Mutations in a nanobody designed against a PEP-utilising enzyme mobile domain-containing protein

The target is a PEP-utilising enzyme mobile domain-containing protein from the Terrabacteria group.

Target sequence: MGCALSADIKGFAGAAGVVTGRVRVIFSADNAEELQPGEILCAPATNIGWTVIFPRAAAIITDIGAPLSHAAIVAREFGIPAVVGCGNATTVLKTGDLVAVDGAKGTVTLIEEKTSP

Starting nanobody, numbered sequentially along the chain: QVKLEESGGGLVQAGGSLRLSCAASERTAIKYNWAWFRQAPGAEREFVAVILGIGDLTYYADSVKGRFTISRDNAKVTVYLQMNNLKREDTAVYFCAVLNLFGNLGRENSYDYWGQGTQVTVSS

The predicted pose of the binder on its target:
Amino acid sequence: MGCALSADIKGFAGAAGVVTGRVRVIFSADNAEELQPGEILCAPATNIGWTVIFPRAAAIITDIGAPLSHAAIVAREFGIPAVVGCGNATTVLKTGDLVAVDGAKGTVTLIEEKTSP
Amino acid sequence: QVKLEESGGGLVQAGGSLRLSCAASERTAIKYNWAWFRQAPGAEREFVAVILGIGDLTYYADSVKGRFTISRDNAKVTVYLQMNNLKREDTAVYFCAVLNLFGNLGRENSYDYWGQGTQVTVSS
């Protein structure tokens, strides 16, 4: 799919729903507590060590994963939209980025903020 | 505190078109996410469409995709719902709502302010 500079990130549908929010990129379960309530988690992958922070997340984005991965299954249990298996989400997105996550379509769209009058 | 006023509802024959408007009392609402929901008699309120306050992104319920278009006129602080190829199942009260904060765009309880609703009736 498209250029690495594209505003859209494509993965697999993990859990349905559309959410807007700010991304927090977290690489390790040891740093999972950095996720603030209502932020969108962006991680290389998740496992059982990450499960305690899922209730804080407005949505879940992973580089590695499939529709039946840990991230997708747990996200569905908590009713949280998820896009998994994006490949490059943690390198394209930065903490603080505003995104729309469409869990049914498996897309993450970076929303450009403008401050001009 | 934002007041929303819907207009443009009415009676229309199946296959016809109608355009709903939702005007806001405050210019600050331009940056809100603006959605339309609808409620048929005896049914739960359901999501129809949303346009994001930042950017031009729109999302639609599957039942209206390709037939309805949501748009915004920032100068008038007004959001529109153009409804084409109307069907009897589109008959409902249509509500405008806005969400200032981040959230789940398809859930009614995410929305901060609501209009009073406008009736759309599609006859056969």
């Amino acid at each position: 799919m498209g250029c690495a500079l594209s505003a859209d990130i494509k993965g697999f549908a993990g859990a349905a729903g559309v959410v807007t929010g700010r991304v927090r990129v977290i690489f390790s379960a040891d740093n999972a507590e950095e996720l603030q309530p209502g932020e969108i988690l962006c991680a290389p992958a998740t496992n059982i060590g990450w499960t305690v922070i899922f209730p804080r997340a407005a949505a879940i984005i992973t580089d590695i994963g499939a529709p039946l991965s840990h991230a997708a299954i747990v996200a569905r249990e908590f009713g949280i939209p998820a896009v998994v298996g994006c490949g490059n989400a943690t390198t394209v997105l930065k903490t603080g980025d505003l995104v729309a996550v469409d869990g049914a379509k498996g897309t993450v769209t970076l929303i450009e903020e403008k401050t001009s009058p | 505190q934002v007041k929303l006023e819907e207009s443009g509802g009415g009676l229309v024959q199946a296959g016809g078109s109608l355009r709903l408007s939702c005007a806001a009392s405050e210019r600050t609402a331009i940056k809100y996410n603006w959605a339309w929901f609808r409620q048929a008699p005896g049914a739960e309120r359901e999501f129809v469409a949303v346009i994001l306050g930042i950017g031009d992104l729109t999302y639609y319920a599957d039942s209206v995709k390709g037939r309805f278009t949501i748009s915004r006129d920032n100068a008038k602080v007004t959001v529109y719902l153009q409804m084409n190829n109307l069907k009897r199942e589109d008959t409902a009260v249509y509500f405008c709502a806005v969400l200032n904060l981040f959230g789940n765009l398809g859930r009614e309880n995410s929305y901060d302010y609501w209009g009073q609703g406008t009736q759309v009736t599609v006859s056969s």

Every structure and outcome here is a computed prediction, and nothing has been measured.

Round 1 makes N104D in the binder's CDR3 and is computed to be unfavorable. Asn104 lies against target Val19, whereas the variant has no reliable binding pose. Aspartate is nearly the same shape as asparagine, so the likely cost is a negative charge beside a nonpolar side chain. The starting design remains the running best.

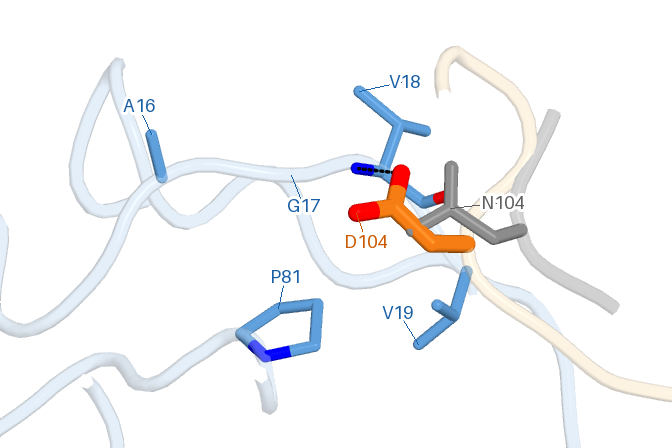
N104D near target Val18, Val19 and Pro81, with the old side chain in gray, the new one in orange and target residues in blue. These views use one predicted model apiece and draw its polar contacts as dashes; the description keeps to bonds found in a majority of the models.

In round 2, N104Y with L105I is also computed to be unfavorable. Binder Leu105 rests on target Val18 and Thr20 and forms a backbone-to-backbone hydrogen bond with Val18. The variant cannot be placed with confidence. A large ring at 104 or branching near the backbone at 105 could disturb the fit to this target strand, but the effects cannot be separated.

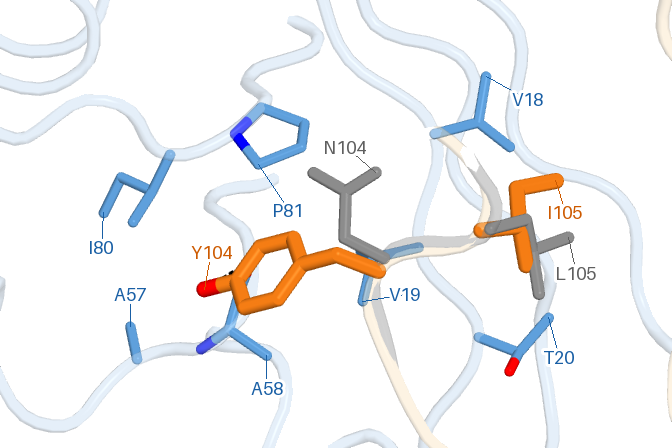
N104Y and L105I with target Val18, Val19 and Thr20.

Round 3 pairs G106F with R107N, and the computed effect is unfavorable. In CDR3, Gly106 only grazes target Val18, while Arg107 hydrogen-bonds to the backbone of Gly79 in a target loop. The variant's pose is uncertain. Asparagine may be too short to reach that loop, or the phenyl ring may fit poorly.

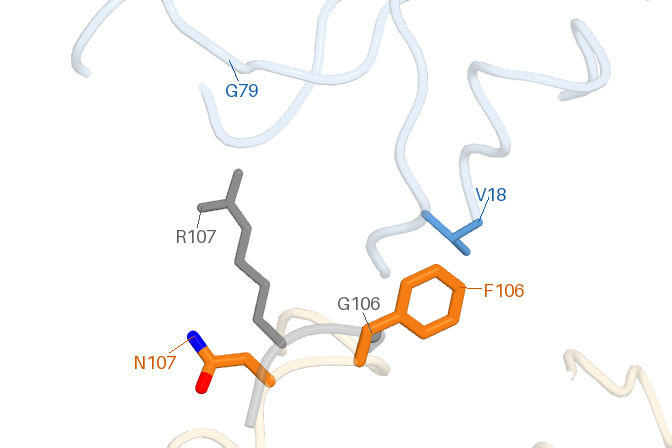
G106F and R107N with target Val18 and Gly79.

L52V and G103T, in round 4, are together computed to be unfavorable. Leu52 in CDR2 sits against target Thr20, and Gly103 in CDR3 pairs with that residue's backbone. No dependable pose emerges for the variant. Valine shortens the reach toward Thr20, and threonine adds bulk where the backbones meet, so either could be responsible.

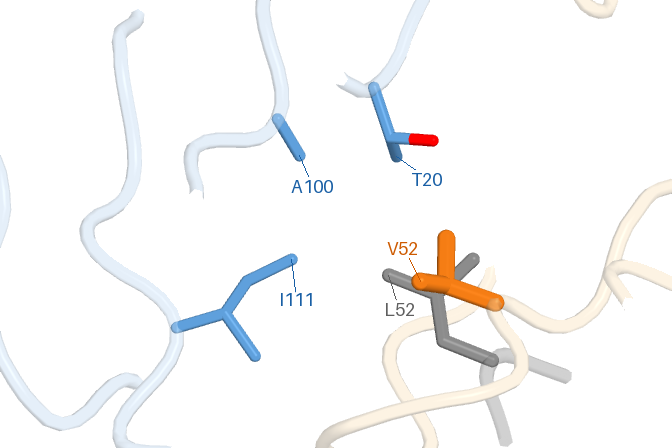
L52V with target Thr20, Ala100 and Ile111.

Round 5 combines A29V in CDR1 with N109S in CDR3 and is computed to be about neutral. Neither position keeps a steady contact with the target before or after mutation, which fits the lack of effect. The starting design is retained.

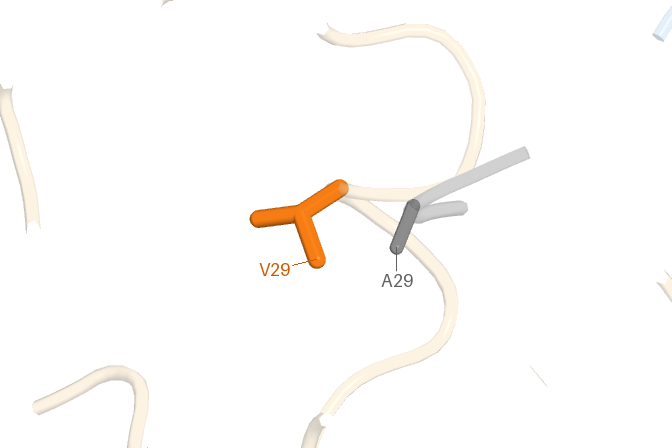
A29V, with no target residue close enough to be drawn.

Round 6 introduces W34T and G106Q, a pair computed to be favorable. Where binder Gly106 only brushed target Val18, Gln106 now packs against it. Position 34, in CDR1, has no steady target contact as either residue. The flexible glutamine may add contact surface without the rigid bulk of the phenylalanine in round 3, although an indirect effect of W34T cannot be excluded. Both mutations enter the running best.

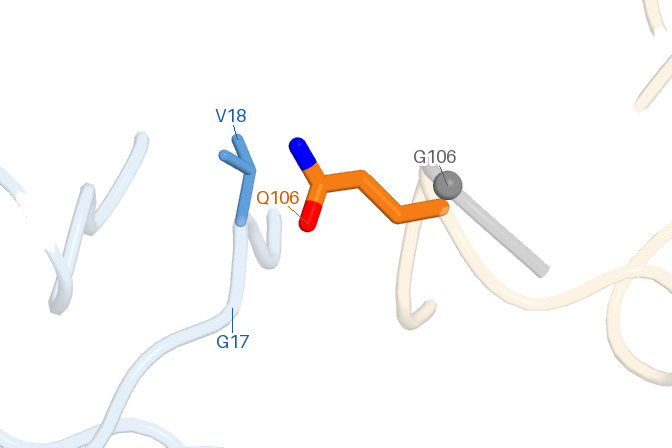
G106Q with target Gly17 and Val18.

For N33P with F102M, in round 7, the computed outcome is strongly unfavorable. Asn33 in CDR1 touches target Thr20 only lightly, while Phe102 in CDR3 spreads over Thr20, Gly21, Arg22 and Leu98. The variant has no credible pose. Proline may distort CDR1, or the flexible methionine may settle poorly on this patch, and the round cannot distinguish the two.

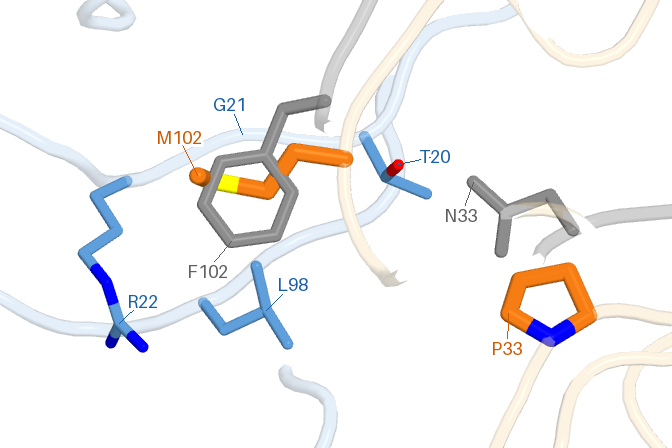
F102M and N33P with target Thr20, Gly21, Arg22 and Leu98.

Round 8, Y59S with G103P, is computed to be strongly unfavorable. Tyr59 in CDR2 covers target Val18, and binder Gly103 hydrogen-bonds to the Thr20 backbone. The variant cannot be confidently positioned. Serine gives up the aromatic surface, while proline restricts the backbone and lacks an amide hydrogen, so both are plausible causes.

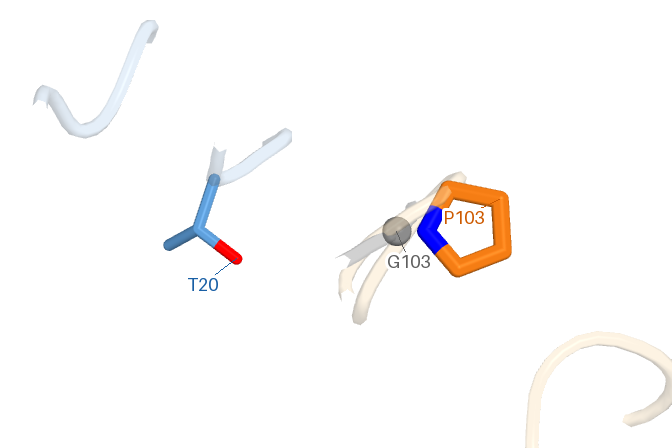
G103P laid onto the earlier design's pose, beside target Thr20.

F102Y alone, in round 9, is computed to make little difference. Binder Tyr102 keeps the packing on target Gly21 and Leu98 but loses that on Thr20 and Arg22. The added hydroxyl appears tolerated, and the lost contacts seem to matter little. The running best keeps Phe102.

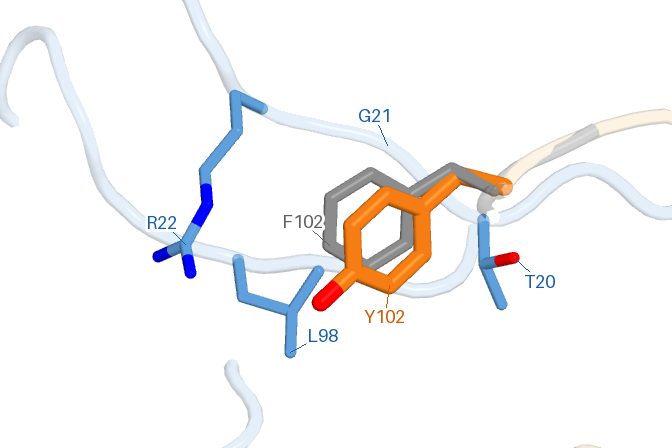
F102Y with target Thr20, Gly21, Arg22 and Leu98.

Round 10 makes G55W in CDR2 and is computed to be highly unfavorable. Gly55 makes only glancing contact with target Ile111, and the tryptophan variant has no reliable pose. There may be too little room for an indole ring, or the binder loop may need a backbone conformation that glycine adopts most easily.

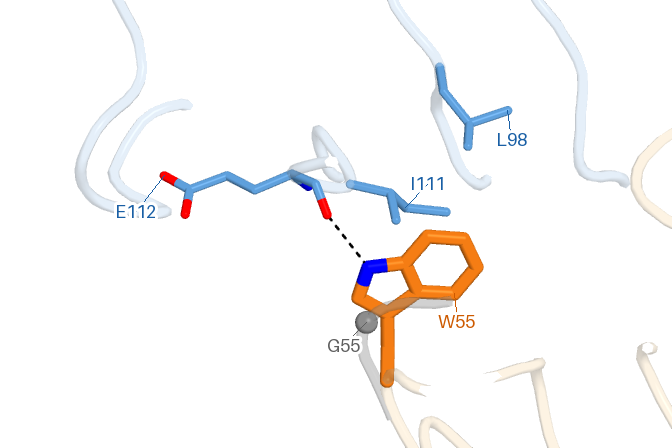
G55W with target Leu98, Ile111 and Glu112.

In round 11, G103V plus L105M is computed to be strongly unfavorable. Binder Gly103 and Leu105 pair with the backbones of target Thr20 and Val18, respectively, and the variant's placement is uncertain. Both new residues can still form backbone hydrogen bonds, so the likelier difficulty is side-chain fit, from added bulk at 103 or a changed shape at 105.

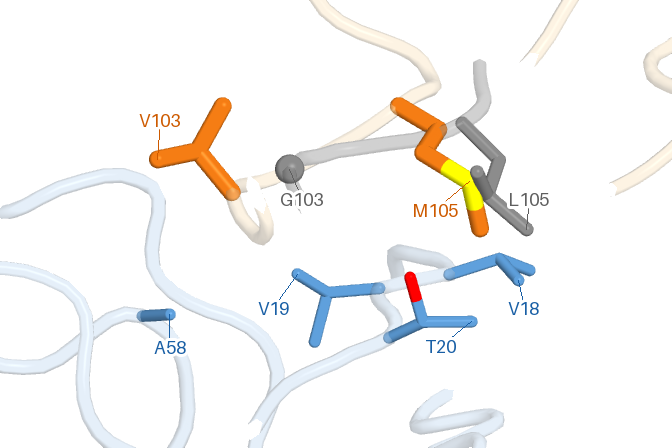
L105M and G103V with target Val18, Val19 and Thr20.

Round 12 joins I54Y to N104D, with a strongly unfavorable computed result. Ile54 in CDR2 nestles against target Leu98, Ile111 and Glu113, and binder Asn104 against Val19. No trustworthy pose is found for the variant. Because N104D was unfavorable alone in round 1, the tyrosine's share of the loss is unclear.

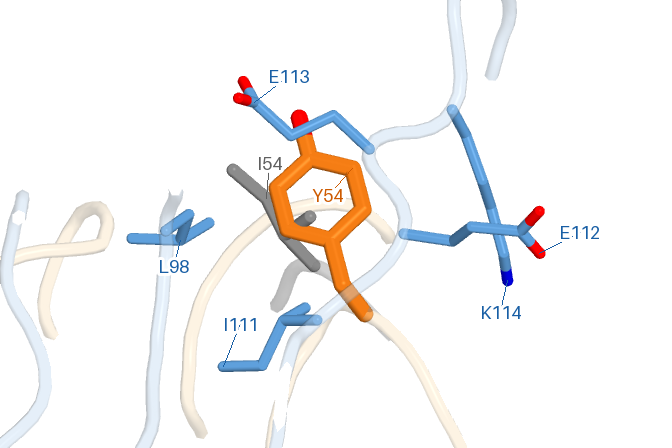
I54Y with target Leu98, Ile111 and Glu113.

L57D and G103F, in round 13, are computed to be highly unfavorable. Leu57 in CDR2 leans on Thr109 in a target strand, and binder Gly103 bonds to the Thr20 backbone. The variant again lacks a defined pose. Aspartate puts a charge in place of nonpolar packing, and phenylalanine may crowd the paired backbones. Threonine, proline, valine and phenylalanine at 103 have all accompanied losses, which suggests a need for glycine, though each came with another mutation.

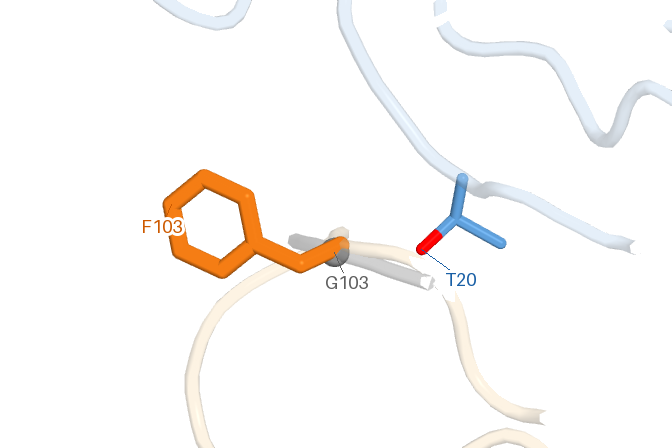
G103F laid onto the earlier design's pose, beside target Thr20.

Round 14 combines G55H with L105V and is computed to be strongly unfavorable. Binder Gly55 skims target Ile111, and Leu105 lies across Val18 and Thr20, whereas the variant cannot be placed reliably. Histidine may pose the same problem as tryptophan at 55, and the shorter valine may cover the target strand less well. Neither effect is isolated.

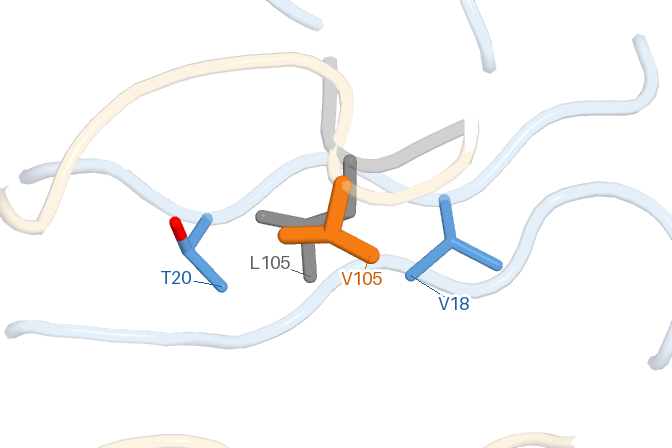
L105V with target Val18 and Thr20.

In round 15, the neighboring CDR2 mutations I54L and D56G are computed to be favorable. Leu54 keeps the contact with target Glu113 but loses those Ile54 made with Leu98 and Ile111. Binder position 56 has no steady target contact before or after. The contacts therefore do not explain the gain, which might come from a more relaxed loop or the removal of a negative charge. Both mutations are carried into the running best.

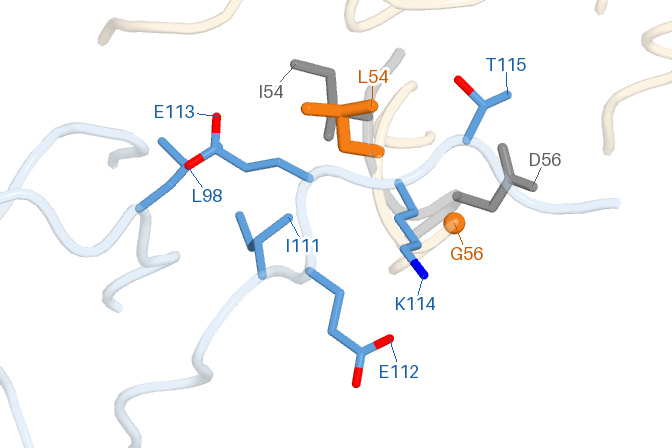
I54L and D56G with target Leu98, Ile111 and Glu113.

Round 16 makes L105F alone, and the computed effect is strongly unfavorable. Binder Leu105 packs on target Val18 and Thr20 while bonding to the Val18 backbone, but the phenylalanine variant has no convincing pose. Together with the losses in pairs containing isoleucine, methionine or valine here, this suggests that the site selects for leucine's shape and that hydrophobicity alone is insufficient.

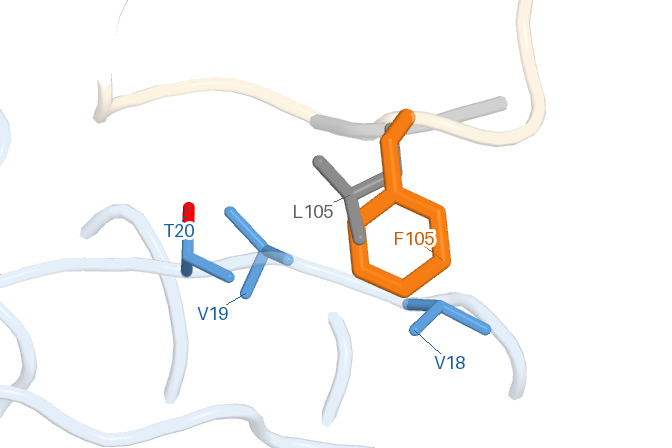
L105F with target Val18, Val19 and Thr20.

F102V, in round 17, is computed to be favorable. In the running best, binder Phe102 contacts target Gly21, Arg22 and Leu98, while Val102 retains only Gly21. Elsewhere, framework Lys65 is no longer close to target Lys105, which may relieve a repulsion. Valine branches near the backbone and might also steady CDR3 in an extended conformation, as the aromatic residues and methionine would do less readily. The mutation is kept.

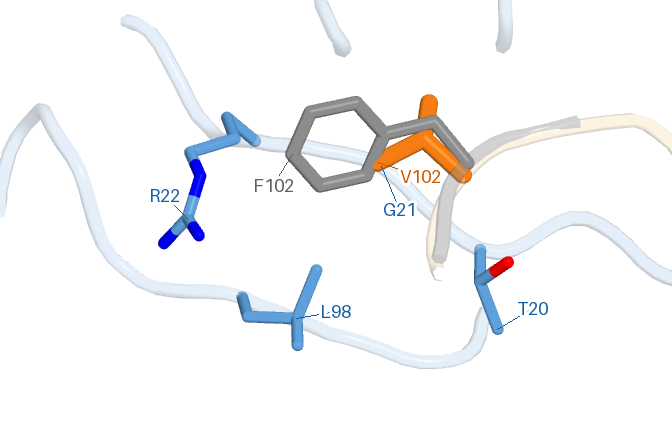
F102V with target Thr20, Gly21, Arg22 and Leu98.

The best design overall carries W34T, I54L, D56G, F102V and G106Q. It is computed to be far more favorable than the start, and its interface is predicted with confidence.

Final nanobody: QVKLEESGGGLVQAGGSLRLSCAASERTAIKYNTAWFRQAPGAEREFVAVILGLGGLTYYADSVKGRFTISRDNAKVTVYLQMNNLKREDTAVYFCAVLNLVGNLQRENSYDYWGQGTQVTVSS

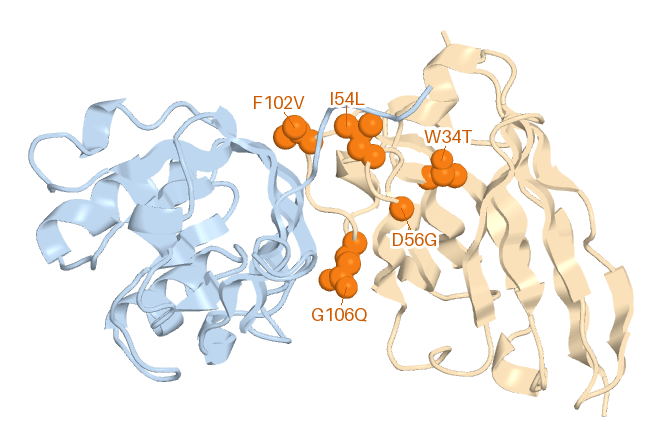
The final complex, with the target in pale blue, the binder in pale orange and side chains that differ from the start as orange spheres.

The predictions favor a binder whose CDR3 runs along the target strand from Val18 to Gly21. Binder Leu101 and Gly103 hydrogen-bond through their backbones to Thr20, and Leu105 does so to Val18. The preferred side chains are a compact valine at 102 against Gly21, glycine at 103, neutral asparagine at 104 against Val19, leucine at 105 over Val18 and Thr20, and glutamine at 106 against Val18. The long Arg107 reaches the backbone of target Gly79.

CDR2 adds mostly nonpolar packing, with Leu52 on target Thr20, Leu54 on Ile111 and Glu113 in the final model, Leu57 on Thr109, and Tyr59 on Val18 and Asp102. The favored loop has glycine at 55 and 56.

The clearest things to avoid, each computed to be unfavorable on its own, are aspartate at binder position 104, phenylalanine at 105 and tryptophan at 55. Paired mutations also argue, less directly, against replacing Gly103, reshaping Leu105, or shortening Leu52, Leu57, Tyr59 or Arg107. Overall, the predictions favor close backbone pairing with the target strand, supported by well-fitted side chains, over added bulk.